# Side-chain swaps in a nanobody against FliS

The target was the flagellar export chaperone FliS from Nitrospirota.

Target sequence: MQEQELSSPDVNELNRIKTILMLYEGASNFTKIARKKMEVGDSIGRSHYIGKTSAIIRELSNSLTMDGGDISRNLRNLYDFVHGCLHKAETQNDTKALDEAEKVIEILRSAWKELSSKN

Starting nanobody, numbered sequentially along the chain: QVQLQESGGGLVQAGGSLRLSCAASGRTSSLKVMGWFRQAPGKEREFVAAVMLEFGLTYYADSVKGRFTISRDNAKNTVFLQMNSLKPEDTAVYYCAGMDKYSAISTLGSYDYWGKGTQVTVSS

Co-folded model of the target and the binder:
Amino acid sequence: MQEQELSSPDVNELNRIKTILMLYEGASNFTKIARKKMEVGDSIGRSHYIGKTSAIIRELSNSLTMDGGDISRNLRNLYDFVHGCLHKAETQNDTKALDEAEKVIEILRSAWKELSSKN
Amino acid sequence: QVQLQESGGGLVQAGGSLRLSCAASGRTSSLKVMGWFRQAPGKEREFVAAVMLEFGLTYYADSVKGRFTISRDNAKNTVFLQMNSLKPEDTAVYYCAGMDKYSAISTLGSYDYWGKGTQVTVSS
Repeated sequence: MQEQELSSPDVNELNRIKTILMLYEGASNFTKIARKKMEVGDSIGRSHYIGKTSAIIRELSNSLTMDGGDISRNLRNLYDFVHGCLHKAETQNDTKALDEAEKVIEILRSAWKELSSKN
Repeated sequence: QVQLQESGGGLVQAGGSLRLSCAASGRTSSLKVMGWFRQAPGKEREFVAAVMLEFGLTYYADSVKGRFTISRDNAKNTVFLQMNSLKPEDTAVYYCAGMDKYSAISTLGSYDYWGKGTQVTVSS
């Protein structure tokens, strides 16, 4: 029954979180498409959709607003892990690496989704 | 700098359809998002829909979800708004907008570039 205190600044932050969620959902969908391309031996499709996934993760990583801090450092480490996995999936056709990248992307998406529903 | 030009507005009966276009020109390689806002007489300009140009990811205001579809043609730096099942409350000037970054996509203040607007009138 707790009163929410949404205002113009709070609405702007919620809208930013929604934009971040849109990016994560896109990344998750692109990894699923990339997996299908890998299953049928479509190396051009593999590169294309892993590339789209990597570009999204790079945009999310570049949006860091703080130097240092445990939360920002941990988030950067997770993005670096995802980039490494996507690189292996692309260059080595490594479906297990793609699976690991997808898992981390989903964990991050879920964390941001919880933030958008918090009141 | 980027210039945005809307077209496709007009008069339509309730239940009808219209397709809006927005062509971007100038320094378009920096554009990340294009979208549509609308402003009815006496009301605040409000978000309608947007697309992330590189990724094709779309976002819609709740009031138009299921009725409106935003799409893009990156080769021509153009976005489209297909408006179906139009209602009198959709009557507004529709503005094309663009931004060079991924910021709050449904927030008016995030957008750097604006078109002059095109009138859409839905009669009952």

Every verdict on binding came from a predicted interface score, and the structures were likewise computed rather than measured.

## CDR3 beside target Asn15 and Arg16

Round 1 made the binder swaps Tyr102→Phe + Ala104→Pro in CDR3. Tyr102 had rested against target Glu59, and Ala104 against target Asn15 and Arg16. The variant ranked far lower than the starting design, which remained the incumbent. No reliable pose emerged, though proline may have restricted the loop's backbone.

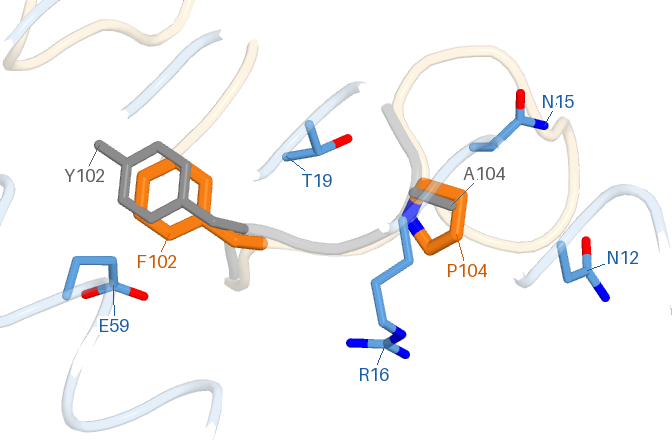
Ala104→Pro + Tyr102→Phe, with old side chains in gray, new ones in orange and target residues, including Asn15, Arg16 and Glu59, in blue. The close-ups each come from a single predicted structure, whose polar contacts are dashed; a bond that most other predictions lack is treated as absent in the text.

Round 2 tried Ala104→His + Thr107→Asn, changing the same alanine and a threonine that hydrogen-bonded to target Asn15. The pair was computed to be strongly unfavorable. The binder could not be placed with confidence; histidine was possibly too bulky for the alanine's site.

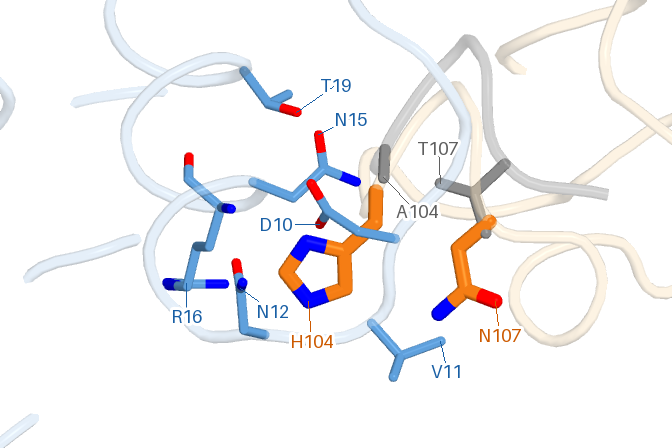
Ala104→His + Thr107→Asn with target Asn12, Asn15 and Arg16.

In round 3, Ala104→Pro + Gly109→Ser altered that alanine again, along with a glycine lacking any lasting target contact. The modelled interaction became much weaker. The pose was again uncertain, and the recurring proline was a plausible cause, although it was not tested alone.

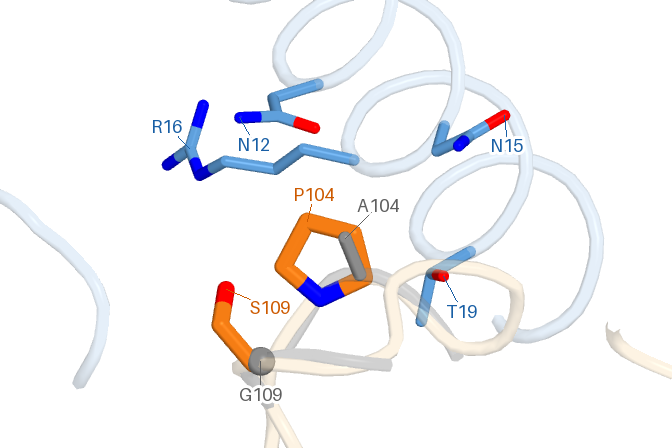
Ala104→Pro + Gly109→Ser, overlaid on the earlier design's pose, with target Asn15, Arg16 and Thr19.

## CDR2 and CDR3 along the target helices

Round 4 combined Leu57→Ser + Ser106→Arg. Leu57, in CDR2, had lain against target Met22 and Gly26, while Ser106 hydrogen-bonded to target Asn15. The swaps were predicted to destabilize the complex greatly. Contacts could not be assigned, but lost hydrophobic packing or the long, charged arginine could have been responsible.

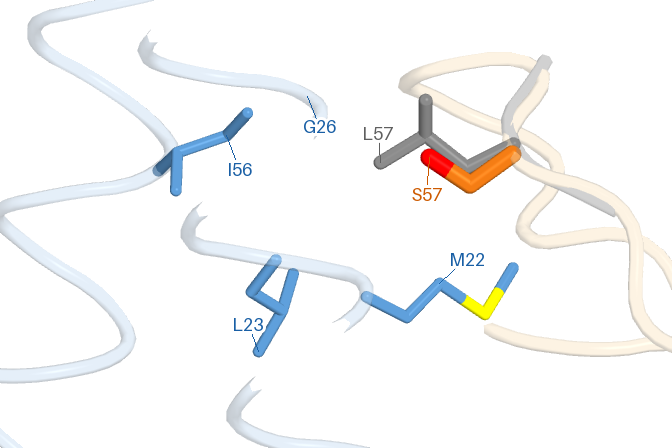
Leu57→Ser, overlaid on the earlier design's pose, with target Met22, Leu23 and Gly26.

Round 5 introduced Leu57→Tyr + Tyr102→Leu, replacing the leucine over target Met22 and Gly26 and the ring against target Glu59. This design was far inferior by the score. Without a dependable pose, the contacts offered no explanation.

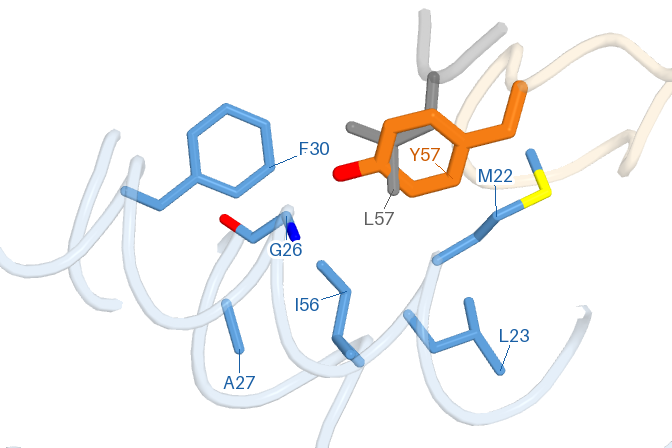
Leu57→Tyr with target Met22, Gly26 and Phe30.

Round 6 made Glu54→Leu + Thr58→Asp in CDR2. Glu54 had shared a backbone hydrogen bond with target Lys52, and Thr58 only grazed target Met22. The variant ranked far below the incumbent. Its placement was unresolved; a new charge near the nonpolar methionine may have been costly.

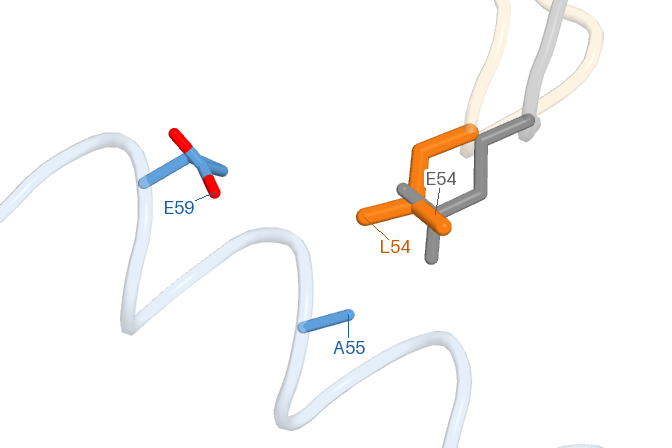
Glu54→Leu with target Ala55 and Glu59.

## The CDR3 stretch facing target Asn15

Round 7 tested Ala104→Ser + Thr107→Asn, at the alanine against target Asn15 and Arg16 and the threonine bonded to Asn15. The result was computed to be highly unfavorable. No trustworthy pose was found. Even a small polar group may have suited position 104 poorly, but Asn107, shared with round 2, was equally suspect.

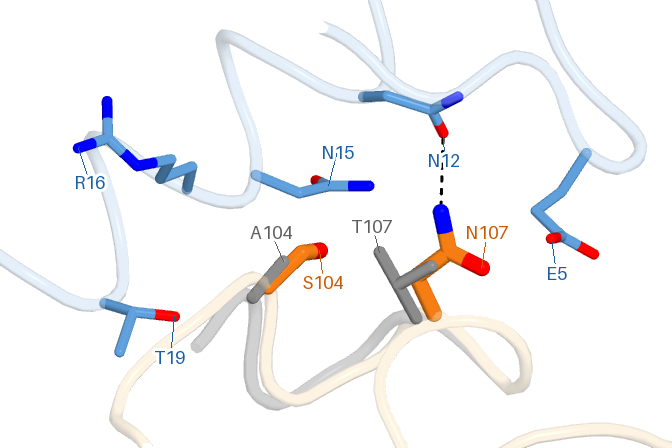
Ala104→Ser + Thr107→Asn with target Asn12, Asn15 and Arg16.

Round 8 made Ser106→Leu + Leu108→Glu. Ser106 had hydrogen-bonded to target Asn15, whereas Leu108 had no persistent partner on the target. The pair was predicted to stabilize the complex, and both swaps entered the new incumbent. Leu106 now packed against Asn15, Glu108 made no lasting contact, and binder Leu57 lost touch with target Met22. Placing a nonpolar side chain at the interface and a charge outside it may have helped, though the effects were not separated.

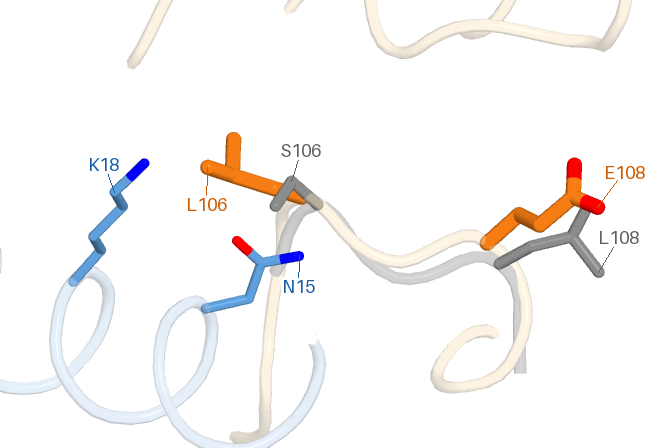
Ser106→Leu + Leu108→Glu with target Asn15 and Lys18.

Round 9 applied Leu106→Asp + Thr107→Ser to residues that met target Asn15 through packing and a hydrogen bond, respectively. The modelled interaction weakened sharply. The pose was unreliable, but trading leucine for a short carboxylate was the more drastic change and the likelier cause.

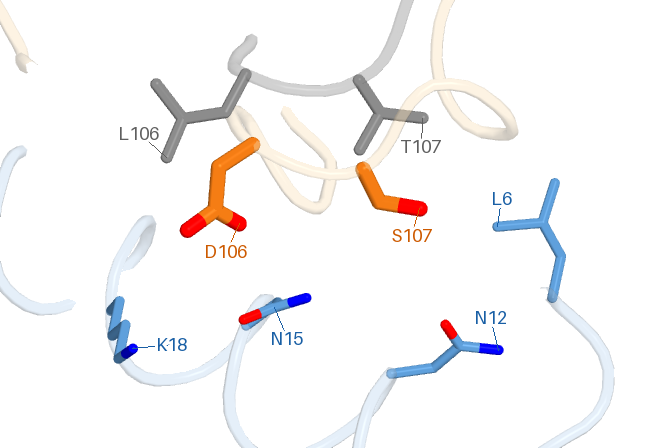
Leu106→Asp + Thr107→Ser with target Asn12, Asn15 and Lys18.

## The hydrophobic patch around target Met22 and Leu23

Round 10 tried Phe55→Leu + Ile105→Val. Phe55 had contacted target Leu23, Ala55, Ile56 and Glu59, and Ile105 had leaned on target Met22. The variant was far inferior by the score. The backbone hydrogen bonds from these positions to target Lys52 and Thr19 survived, but Leu55 packed only against target Ile56, and Val105 against Thr19 instead of Met22. The smaller side chains probably left the patch underfilled, outweighing any relief as binder Glu54 parted from the like-charged target Glu59.

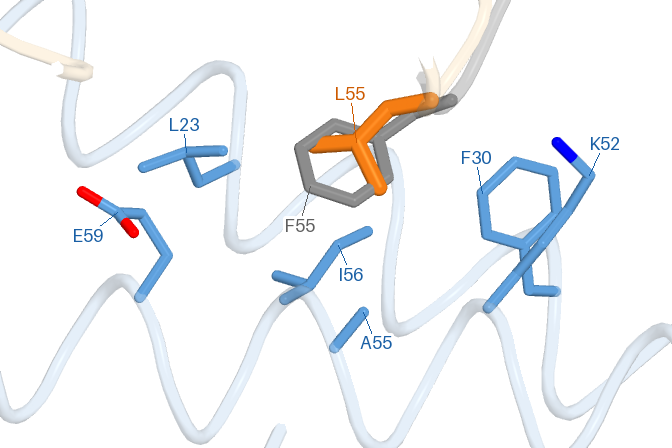
Phe55→Leu with target Leu23, Ala55, Ile56 and Glu59.

Round 11 repeated Leu57→Tyr + Tyr102→Leu on the current incumbent, where Leu57 touched target Gly26 and Phe30, and Tyr102 touched target Glu59. It ranked lower. Tyr57 lay against target Met22, Glu25 and Gly26 and hydrogen-bonded to Glu25, Leu102 met target Leu23 and Glu59, and binder Lys101 reached target Met66. These added contacts did not explain the decline, though losing Phe30 may have contributed.

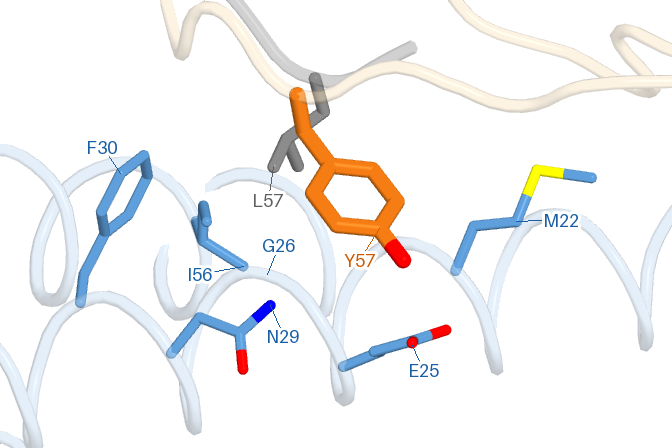
Leu57→Tyr with target Met22, Glu25, Gly26 and Phe30.

Round 12 introduced Ile105→Tyr + Leu106→Ile. Ile105 had packed against target Met22 and formed a backbone hydrogen bond with target Thr19, while Leu106 covered target Asn15. The swaps were predicted to destabilize the complex severely. No clear pose remained, perhaps because tyrosine was too large for the isoleucine's site.

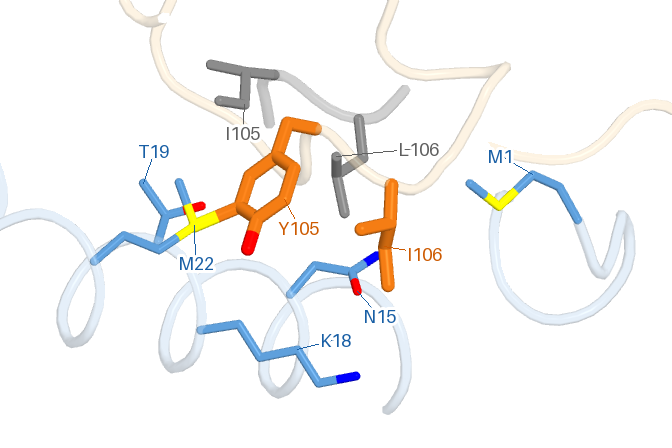
Ile105→Tyr + Leu106→Ile with target Asn15, Thr19 and Met22.

Round 13 combined Met52→Lys + Leu57→Phe + Leu106→Ile. On the target, Met52 had touched Met22 and Leu23, Leu57 had touched Gly26 and Phe30, and Leu106 had touched Asn15. The combination was computed to be very unfavorable. The geometry was uncertain, but a lysine charge on the hydrophobic patch was one likely liability.

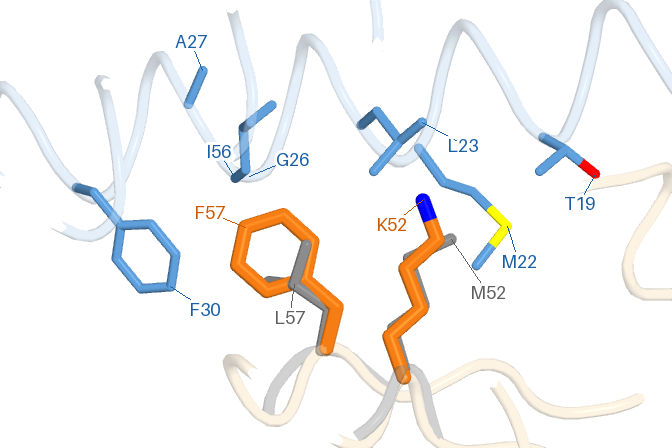
Met52→Lys + Leu57→Phe, overlaid on the earlier design's pose, with target Met22, Leu23 and Phe30.

## The patch and its polar borders

Round 14 made Tyr59→Gln + Thr107→Ser. Tyr59 had rested on target Met22, and Thr107 had hydrogen-bonded to target Asn15. The modelled interaction grew stronger, and this design became the incumbent. Gln59 kept the Met22 contact, while Ser107 bonded to target Asn12 as well as Asn15. Binder Leu57 gained target Met22 and Leu23 and lost Phe30. Either the extended hydrogen bonding or the repacking could have supplied the gain.

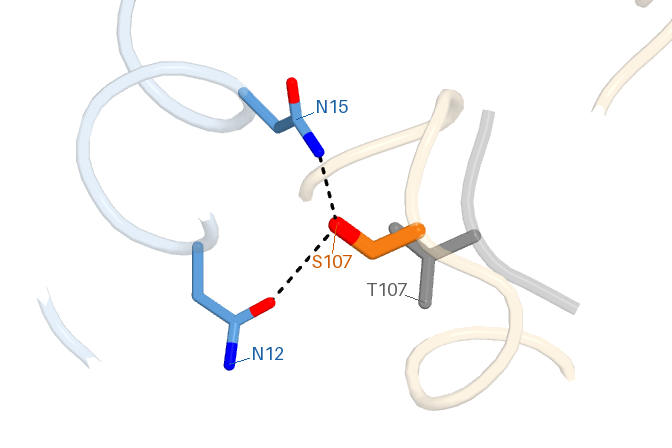
Thr107→Ser with target Asn12 and Asn15.

Round 15 tested Leu57→Tyr + Tyr102→Glu + Ser107→Gly. Leu57 had covered target Met22, Leu23 and Gly26, Tyr102 had met target Glu59, and Ser107 had bonded to target Asn12 and Asn15. The variant ranked much lower. It had no credible pose; Glu102 may have repelled Glu59, and glycine lacked the serine's hydrogen-bonding hydroxyl.

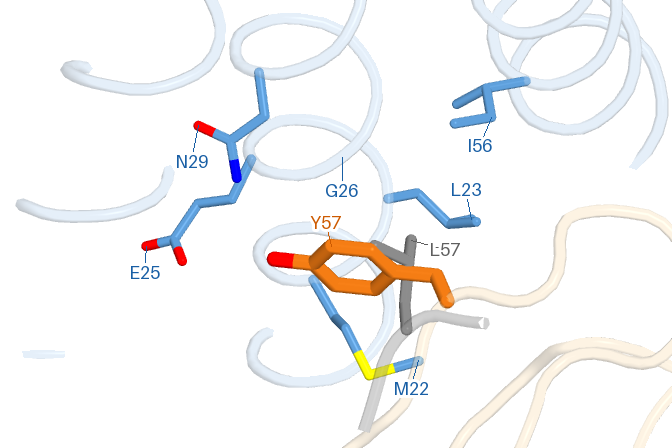
Leu57→Tyr with target Met22, Leu23 and Gly26.

In round 16, Phe55→Tyr + Ser107→Phe changed the ring seated among target Leu23, Phe30, Ala55 and Ile56, and the serine bonded to target Asn12 and Asn15. The design was greatly inferior by the score. New contacts could not be established. A hydroxyl in a nonpolar site and a bulky ring in a polar one were both plausible mismatches.

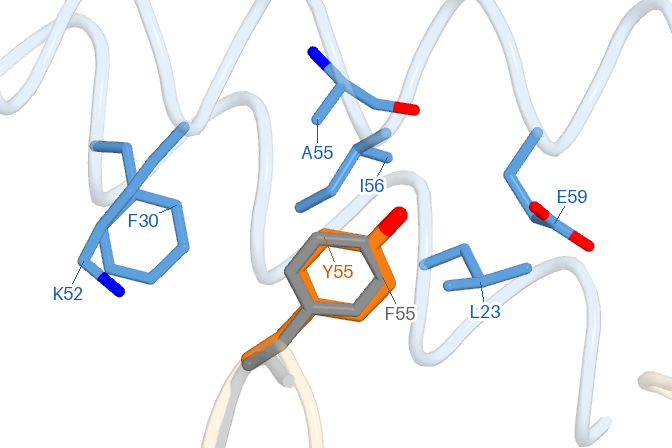
Phe55→Tyr with target Leu23, Phe30, Ala55 and Ile56.

Round 17 tried Phe55→Met + Tyr102→Asn, replacing the same phenylalanine and the tyrosine against target Glu59. The pair was computed to be unfavorable. Met55 kept target Leu23, Ala55 and Ile56 and added Glu59 and a backbone hydrogen bond to Lys52. It lost target Phe30, which binder Leu57 picked up along with Ile56. Asn102 still touched Glu59, and a backbone bond to target Thr19 shifted from binder Ser103 to Ala104. The aromatic rings may have fitted more snugly than their replacements.

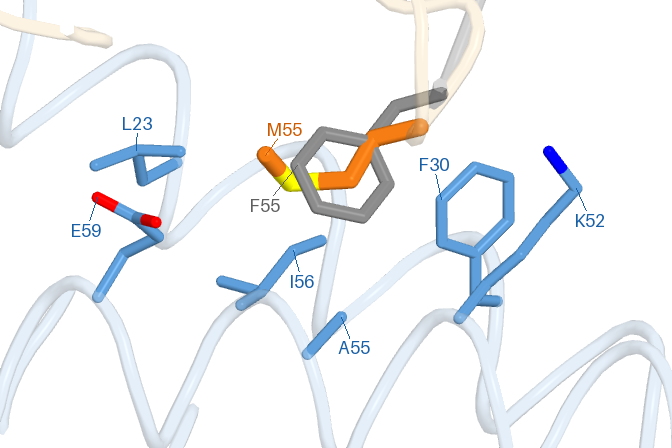
Phe55→Met with target Leu23, Phe30, Lys52 and Ile56.

Round 18 introduced Glu54→Arg + Lys101→Asn + Ser103→Tyr. Glu54 and Ser103 had formed backbone hydrogen bonds with target Lys52 and Thr19, respectively, while Lys101 had no consistent contact. The variant ranked higher and became the incumbent. Both bonds were gone: Arg54 only brushed target Gly51, Lys52 and Ala55, and Tyr103 lay against target Arg16. Asn101 found no steady partner. Binder Ile105 gained packing with Thr19, and Leu57 lost target Leu23. The tyrosine ring against arginine was a plausible source of the gain, but was not isolated.

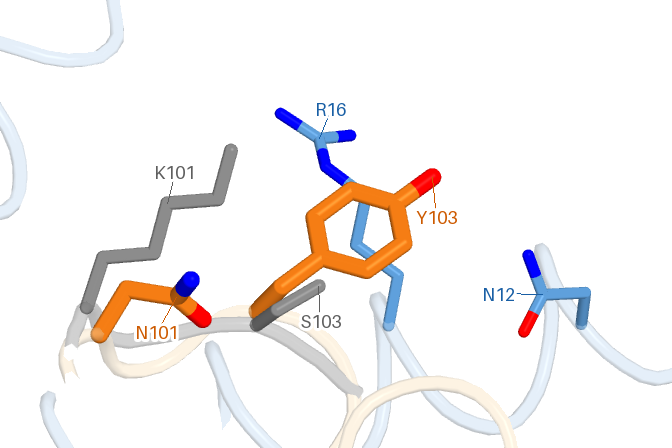
Lys101→Asn + Ser103→Tyr with target Asn12 and Arg16.

## The interface as a whole

The round 18 design was the best overall and ranked far above the start. It carried Glu54→Arg + Tyr59→Gln + Lys101→Asn + Ser103→Tyr + Ser106→Leu + Thr107→Ser + Leu108→Glu, and its interface was predicted with confidence.

Final nanobody: QVQLQESGGGLVQAGGSLRLSCAASGRTSSLKVMGWFRQAPGKEREFVAAVMLRFGLTQYADSVKGRFTISRDNAKNTVFLQMNSLKPEDTAVYYCAGMDNYYAILSEGSYDYWGKGTQVTVSS

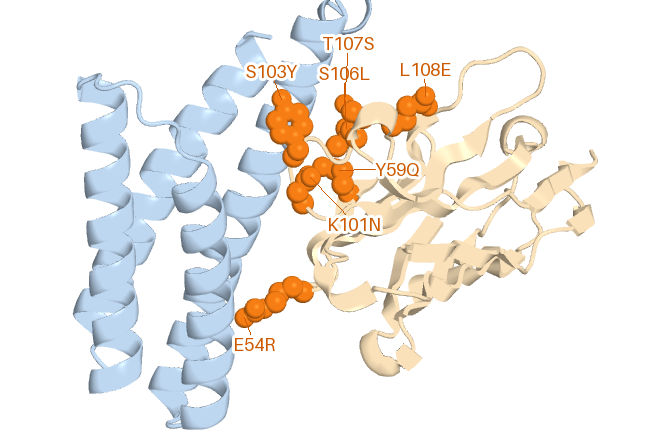
The final complex, with the target in pale blue, the binder in pale orange and side chains that differ from the start as orange spheres.

The predictions favored a hydrophobic core of binder Met52, Phe55, Leu57 and Ile105 over target Met22, Leu23, Gly26, Phe30, Ala55 and Ile56, with Ile105 also bonded through the backbone to target Thr19. Every variant that altered this core ranked lower, whether the replacement was smaller, larger or more polar. At its edge, glutamine was sufficient at binder position 59.

Along target Asn12, Asn15 and Arg16, they favored an aromatic ring at binder position 103, a small alanine at 104, leucine at 106 and a small hydroxyl side chain at 107. Target Glu59 was met by binder Tyr102 and a salt bridge from binder Lys32. That lysine went untested, as did framework Arg72, which stayed near the like-charged target Lys52.

The predictions disfavored designs that replaced binder Ala104 or Tyr102, placed a charge at 52 or 106, or removed the hydroxyl at 107. Because swaps always came in combination, each of these single-position preferences remained an inference.